# Substitutions in a minibinder against Pedobacter immunity protein 50

The target is immunity protein 50 of a polymorphic toxin system from Pedobacter, or possibly one domain of it.

Target sequence: MNLSFTAEIDGKPSFFKEKILLSLGTVGLPDLKPKLHTIRRTRAEATGDPRAPEWQQGMVIDFCISTAAGQEIPFGPKIRCTGIQNICICAIGNSLPEIHIDGHELDVVQIRELAVNDGFENLEDFLNYFQGNFSGLLIHWTKKRY

Starting binder sequence: LPTLASLSRKNQRRVAQATGSDPARTRRVGQLFSEEFRRLGPPRGEAQMEAFKKIALIRALERFFDELQ

Co-folded model of the target and the binder:
């Protein structure tokens, strides 16, 4: 099943392709940290079809980069989803959000870890990307769990 | 300048999580928070004051985590 990643965030390169390839051991990039997972809405919500099949462990992931021009370019080896966790991000006014994974709240050390492992450079970039309330899936292709 | 004591109770708990409630580490986060808040310039009203505290805290925590590496 296709899993598409933006090439840019706010007009700057995301480096998601490079970070994913690093996580798979296919490249060595000394100044990048690997992207171990992605955070997505359910397939039913994303497609508007309540019968849409959902991501699950063992499914083949077809990685694609989505360019600014709207092209979908496949990359990397075919690998399998290693697991799924539920994630909720609860916006709290002018406070840092609450983040729950599989029903337990992350502490702030774990929130920073989640941000870096999701391919963001720092906590601020992650929180700016995930503003507001969010409910969905953490889709894994490594052993990392929260 | 606002201090860590001006943060919400939830955000004060997050500082405690990051520092392990260690007094020296808490003072360091407080220094970083004041620096980051000052860099944003003076807020224009209460809504911006609260937004600047949040931004300053996020940046202070990130700098603190980088120092631990």

All structures and effects on binding described here are computed predictions, presumably reasonable ones, and none has been measured.

## Helix 3 opposite target Arg112

Step 1. Predicted binding to the target, given Glu62→Leu, drops sharply. In the starting design, Glu62 on the binder's helix 3 forms a salt bridge with target Arg112, lies against Asn122 and accepts a hydrogen bond from the backbone of Leu123. Leucine can supply neither polar interaction, which probably explains why the variant cannot be placed reliably on the target.

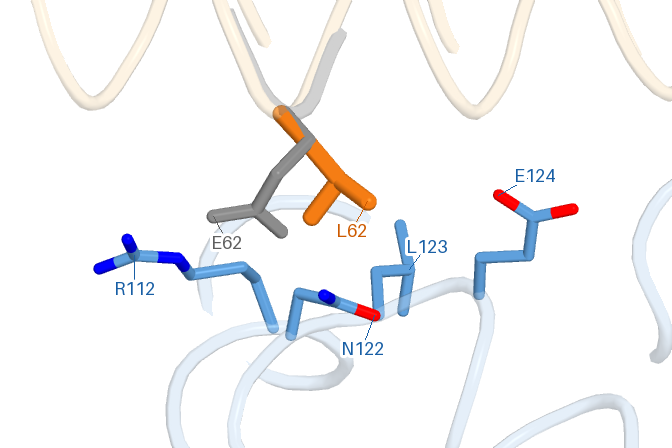
Glu62→Leu, overlaid on the earlier pose, with the old side chain in gray, the new one in orange and target Arg112, Asn122, Leu123 and Glu124 in blue. The close-ups each come from a single predicted structure, whose polar contacts are dashed; only those that persist from model to model count as bonds in the text.

Step 2. Put simply, Glu62→Ala is predicted to make the binder stick much less tightly. Alanine removes the carboxylate without adding bulk, and again no dependable complex emerges. This suggests that the trouble lies in leaving target Arg112 and the Leu123 backbone without their partner, more than in crowding.

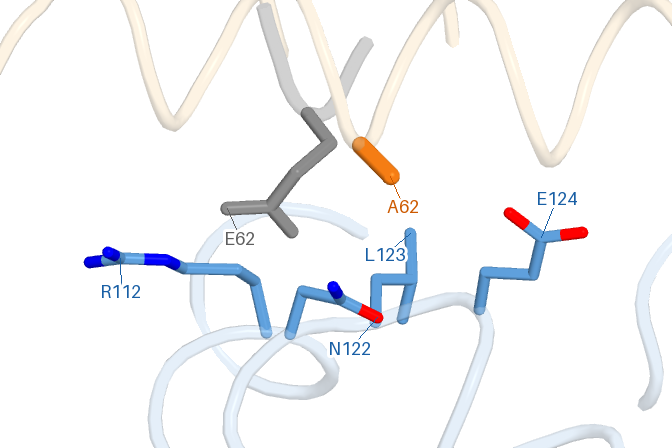
Glu62→Ala beside target Arg112, Asn122, Leu123 and Glu124.

## The Leu96 and Val108 surface and the binder's helices

Step 3. Arg14→Glu greatly weakens predicted binding. From helix 1, binder Arg14 hydrogen-bonds to target Ser95 and the backbone of Leu96 and Pro97, while resting against Leu96 and Val108. Glutamate is shorter, cannot donate hydrogen bonds to backbone carbonyls, and would bring a negative charge near target Glu98. Any of these could account for the variant's uncertain placement.

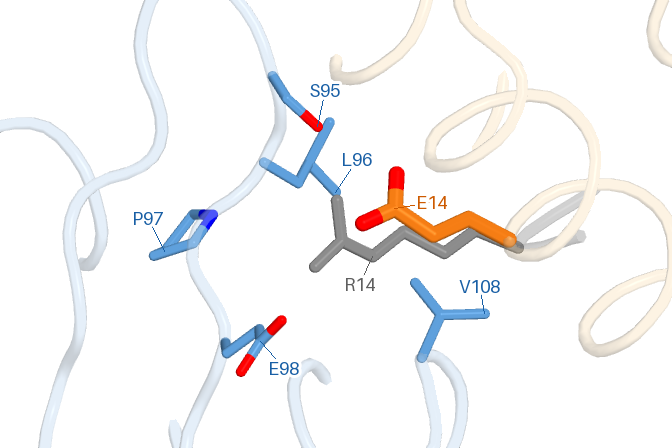
Arg14→Glu, overlaid on the earlier pose, with target Ser95, Leu96, Pro97, Glu98 and Val108.

Step 4. With Leu61→Asp, modelled binding falls steeply. Binder Leu61, on helix 3, only grazes target Leu96 and Val108, yet the variant has no well-defined binding mode. Aspartate may suit these nonpolar surroundings poorly in both shape and charge, although such light contacts do not by themselves explain so large a loss.

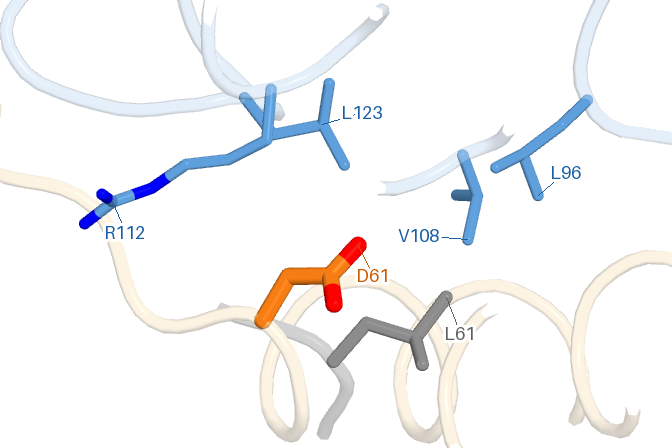
Leu61→Asp, overlaid on the earlier pose, with target Leu96, Val108, Arg112 and Leu123.

Step 5. In short, Gln31→Glu is expected to make the binder hold the target more tightly. Position 31 lies on helix 2, and neither side chain keeps a lasting contact with the target, so the contacts do not explain the gain. An effect on the binder's own fold or overall charge is possible. Glu31 is carried forward in the running best.

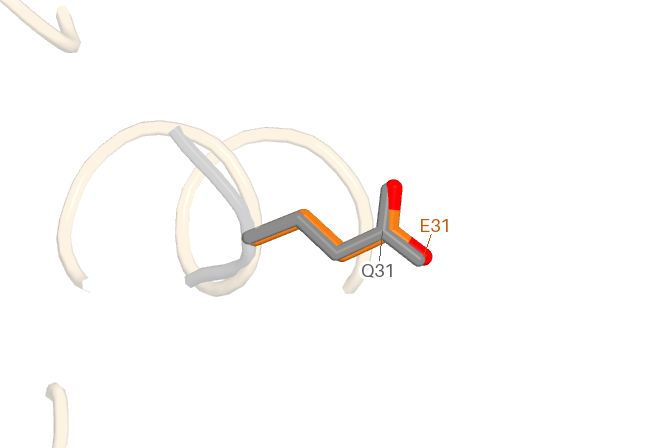
Gln31→Glu, with no target residue close enough to be drawn.

Step 6. Leu61→Met markedly weakens computed binding relative to the running best. Methionine keeps the position nonpolar near target Leu96 and Val108, but the complex still cannot be modelled with confidence. Since aspartate also fares badly, leucine's particular branched shape may matter, perhaps by supporting the binder's helices as well as by touching the target.

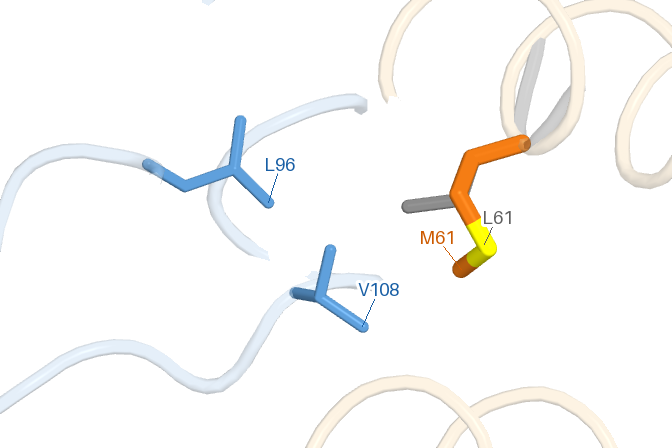
Leu61→Met beside target Leu96 and Val108.

## The target loops around Asn122 and Ser95

Step 7. Predicted binding, given Glu62→Asn, drops a long way. Binder Asn62 lies against target Asn122 and Glu124, but the salt bridge to Arg112 and the hydrogen bond to the Leu123 backbone are gone. The loss spreads along helix 3: binder Ile58 leaves target Leu123, and binder Asp66 loses its own salt bridge to Arg112. A polar but neutral side chain appears insufficient, pointing to a need for negative charge.

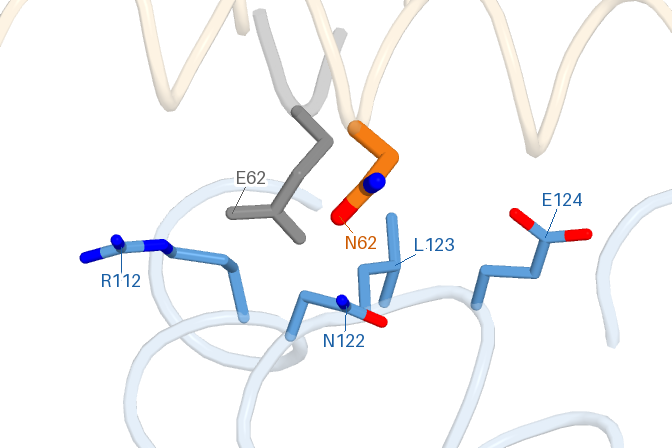
Glu62→Asn beside target Arg112, Asn122, Leu123 and Glu124.

Step 8. Simply stated, Ser8→Thr makes the binder stick more tightly in the prediction. Ser8, in a binder loop ahead of helix 1, only brushes target Ser95, whereas Thr8 hydrogen-bonds to it and rests against Asn94. Threonine keeps the hydroxyl and adds a methyl group, which may fill space and hold the hydroxyl in a useful orientation.

Helix 1 also changes partners. Binder Asn11 gives up its hydrogen bond to target Ser95 and gains bonds to the backbone of Asn94 and Leu96. Binder Arg14 releases its hydrogen bonds to Ser95 and the Leu96 backbone and forms a salt bridge with target Glu105. The gain may reflect this whole rearrangement. Thr8 joins Glu31 in the running best.

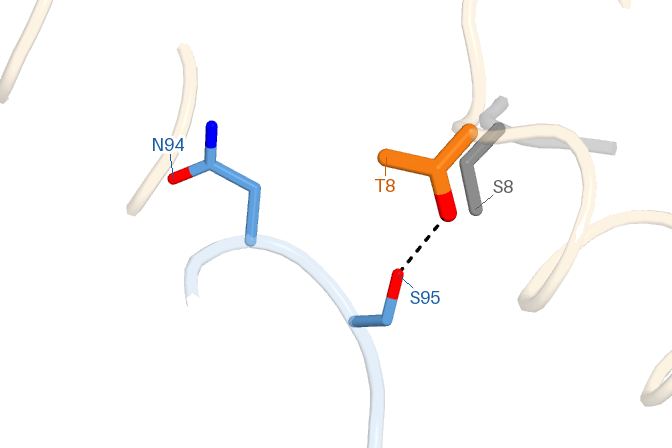
Ser8→Thr beside target Asn94 and Ser95.

Step 9. Lys54→Leu severely weakens predicted binding. In the running best, Lys54 on helix 3 lies along target Asn94 and Ser95 and hydrogen-bonds to the backbone of Gly93 and Ser95. Lysine's long chain can deliver an amino group to a loop's exposed carbonyls. Leucine has neither the reach nor the donor, a likely reason that no trustworthy placement is found.

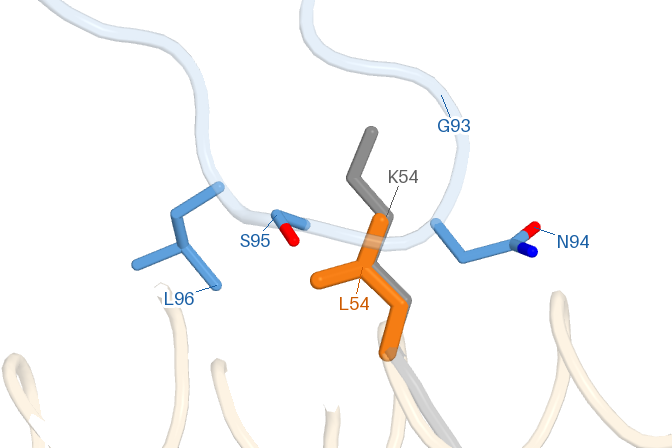
Lys54→Leu, overlaid on the earlier pose, with target Gly93, Asn94, Ser95 and Leu96.

Step 10. Computed binding, given Arg59→Tyr, falls sharply. Binder Arg59, also on helix 3, rests against target Glu124 and forms a salt bridge with it. Tyrosine replaces a flexible cation with a rigid, neutral ring, and the binding mode becomes uncertain. The lost charge pairing is a plausible cause, though the ring may also fit poorly.

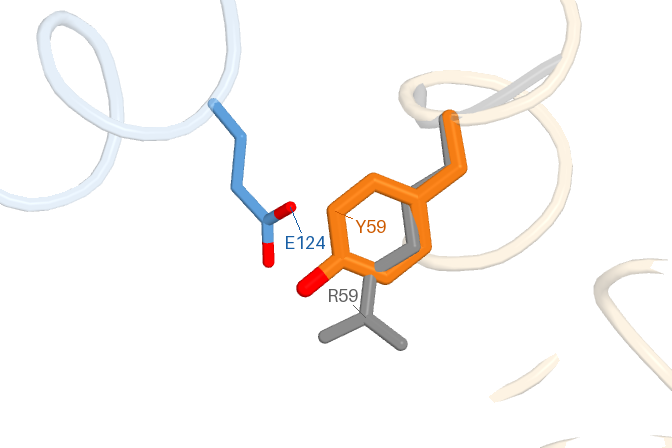
Arg59→Tyr, overlaid on the earlier pose, with target Glu124.

Step 11. Put plainly, Glu62→Tyr is expected to make the binder stick far less tightly. The variant yields no reliable complex. Although tyrosine can form hydrogen bonds, it cannot replace glutamate's charge opposite target Arg112, and its ring may be hard to accommodate beside Asn122 and Leu123.

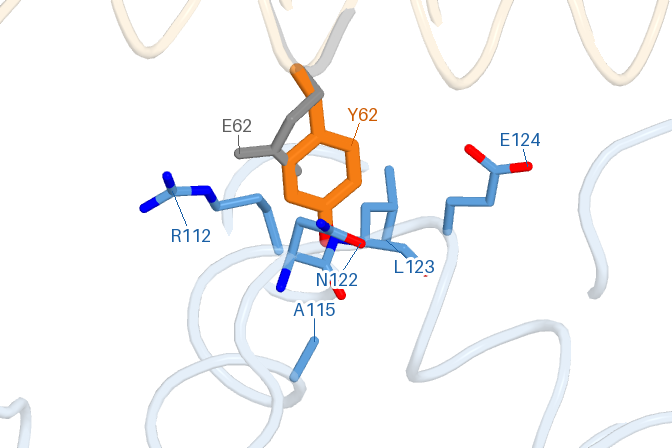
Glu62→Tyr, overlaid on the earlier pose, with target Arg112, Ala115, Asn122, Leu123 and Glu124.

Step 12. Glu62→Arg greatly weakens modelled binding, and the binder's position on the target is again unresolved. Target Glu124 is nearby, but it apparently offers no adequate compensation. Arginine would face a like charge in target Arg112, and it cannot accept the hydrogen bond from the Leu123 backbone.

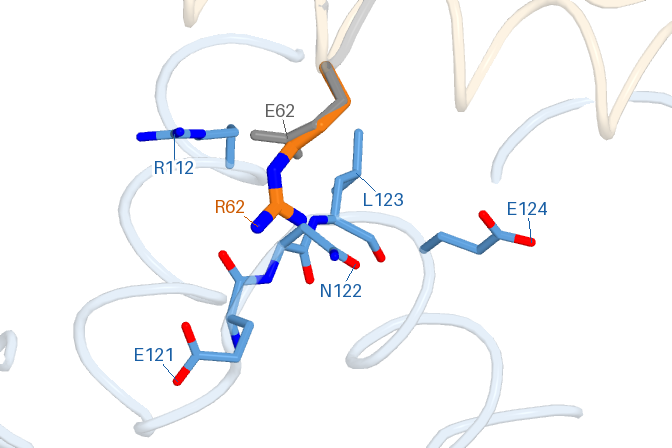
Glu62→Arg, overlaid on the earlier pose, with target Arg112, Glu121, Asn122, Leu123 and Glu124.

## Contacts of helices 1 and 3 from target Asn94 to Glu124

Step 13. With Gln17→Met, predicted binding drops substantially. Binder Gln17, on helix 1, lies against target Asp107 and hydrogen-bonds to the backbone of Val108. Methionine is similar in length but has no amide, and the variant cannot be docked with any certainty. The backbone hydrogen bond therefore seems to matter more than simply filling the space.

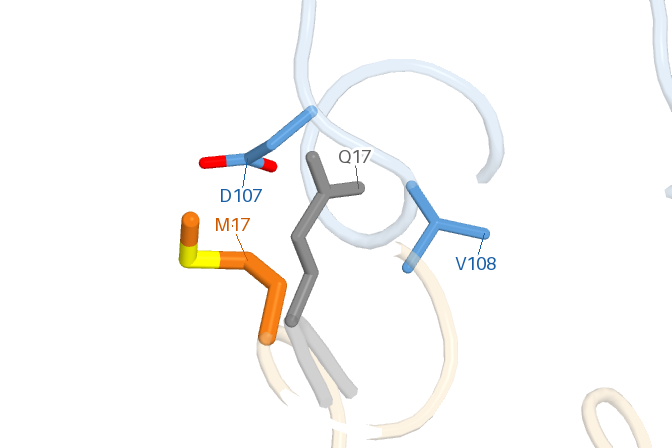
Gln17→Met beside target Asp107 and Val108.

Step 14. In short, Asn11→Ser loosens the binder's predicted hold considerably. Binder Asn11 rests against target Ser95 and hydrogen-bonds to the backbone of Asn94 and Leu96, while Ser11 makes only glancing contact with Asn94 and Ser95. Binder Arg14 also loses a hydrogen bond to the backbone of target Leu106. Serine is probably too short to bridge the loop as asparagine's amide does.

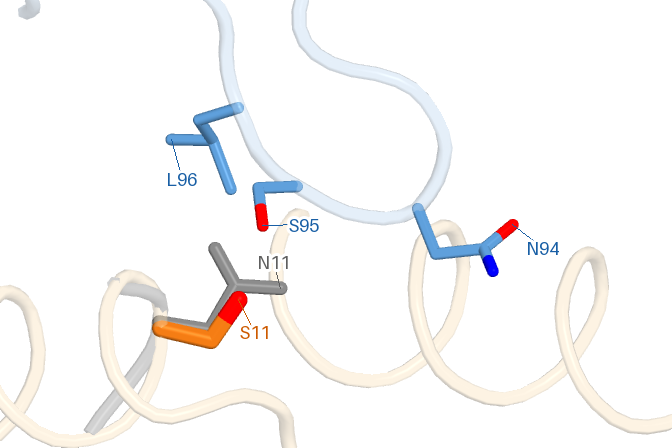
Asn11→Ser beside target Asn94, Ser95 and Leu96.

Step 15. Asp66→Phe strongly weakens computed binding. Binder Asp66 sits a helical turn beyond Glu62 and shares its salt-bridge partner, target Arg112. An aromatic ring can in principle stack against arginine, but here no convincing complex results. Arg112 appears to be better served by a carboxylate at both binder positions.

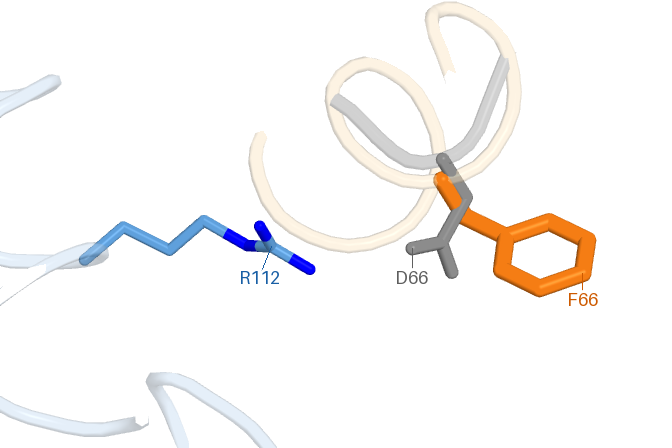
Asp66→Phe beside target Arg112.

Step 16. Predicted binding, given Gln17→Arg, drops steeply. Binder Arg17 forms a salt bridge with target Asp107, but glutamine's hydrogen bond to the Val108 backbone is lost. Farther away, binder Thr8 loses its contacts with target Asn94 and Ser95, and binder Asn11 trades the Asn94 backbone for a hydrogen bond to Ser95. Binder Arg14 regains contact with target Leu96, including a backbone hydrogen bond.

Much of the arrangement that came with Thr8 is thus undone. As with methionine, the missing bond to Val108 may be central, and the new charge pair does not appear to make up for it.

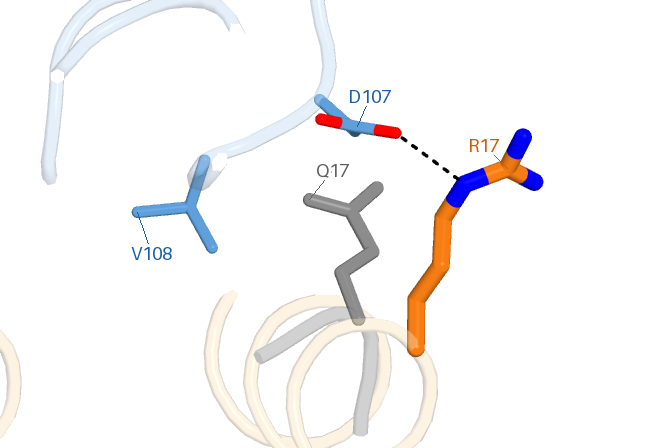
Gln17→Arg beside target Asp107 and Val108.

Step 17. Put simply, Glu62→Asp is predicted to make the binder stick more tightly. Binder Asp62 keeps the salt bridge to target Arg112, the contact with Asn122 and the hydrogen bond to the Leu123 backbone. It also rests against Leu123 and adds a hydrogen bond to the backbone of Glu124. Elsewhere, binder Phe65 reaches target Leu123, and binder Gln69 hydrogen-bonds to target Lys33.

The shorter side chain may let helix 3 settle closer while presenting its carboxylate to the backbone NH groups at the start of a target helix. Asparagine is nearly the same size and fares far worse, so the charge appears to be needed too. Asp62 is carried forward.

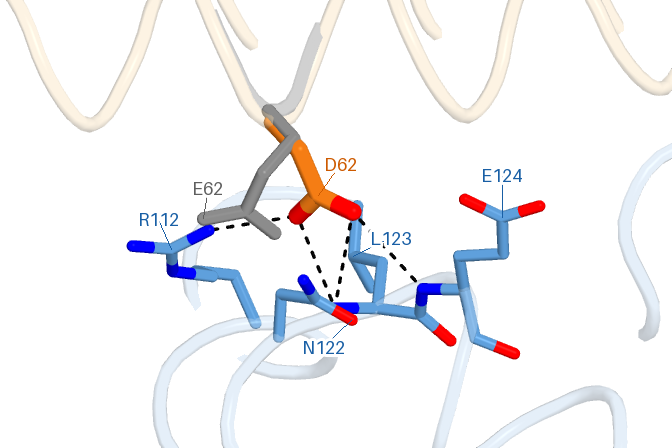
Glu62→Asp beside target Arg112, Asn122, Leu123 and Glu124.

## The complete interface

The best design overall carries Ser8→Thr/Gln31→Glu/Glu62→Asp. It is predicted to bind far better than the starting design, and its interface is modelled with confidence.

Final binder sequence: LPTLASLTRKNQRRVAQATGSDPARTRRVGELFSEEFRRLGPPRGEAQMEAFKKIALIRALDRFFDELQ

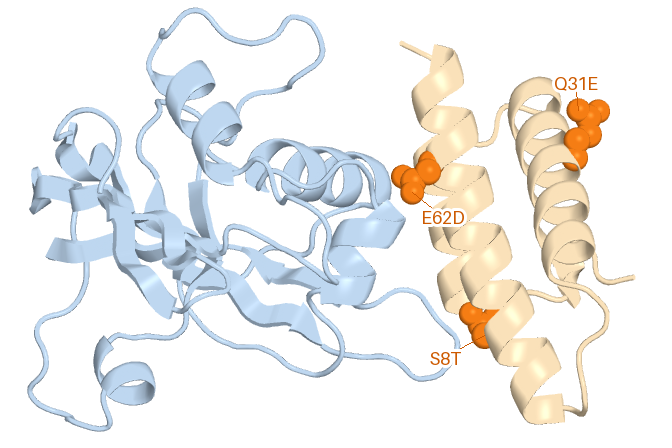
The final complex, with the target in pale blue, the binder in pale orange and the side chains changed by Ser8→Thr/Gln31→Glu/Glu62→Asp as orange spheres.

## What the predictions favor

On helix 3, the predictions favor acidic residues at binder positions 62 and 66, facing target Arg112. Aspartate does best at 62, where it also engages the backbone of target Leu123 and Glu124. They favor arginine at 59 opposite target Glu124, and lysine at 54 to reach the backbone of target Gly93 and Ser95.

Along helix 1 and the loop before it, they favor side chains with the reach and hydrogen-bonding groups to match the target, especially its exposed backbone. Binder Thr8 and Asn11 engage the target loop from Asn94 to Leu96, Arg14 reaches Pro97, Glu105 and Leu106, and Gln17 bonds to the Val108 backbone.

Binder Leu57, Ile58 and Phe65 cover the nonpolar surface formed by target Leu96, Val108, Val109, Leu123 and Leu127, and binder Lys10 pairs with target Glu98, although none of these binder positions was varied. Leucine is preferred at 61 despite its light contact, and glutamate at 31 for reasons the interface does not reveal.

The predictions disfavor neutral or positive residues at 62, charge reversal at 14, a shorter side chain at 11, and hydrophobic or aromatic replacements for the polar contacts at 17, 54, 59 and 66. They also disfavor exchanging the backbone hydrogen bond at 17 for a salt bridge. The gains modelled at the interface come from small changes in shape that keep the existing functional group.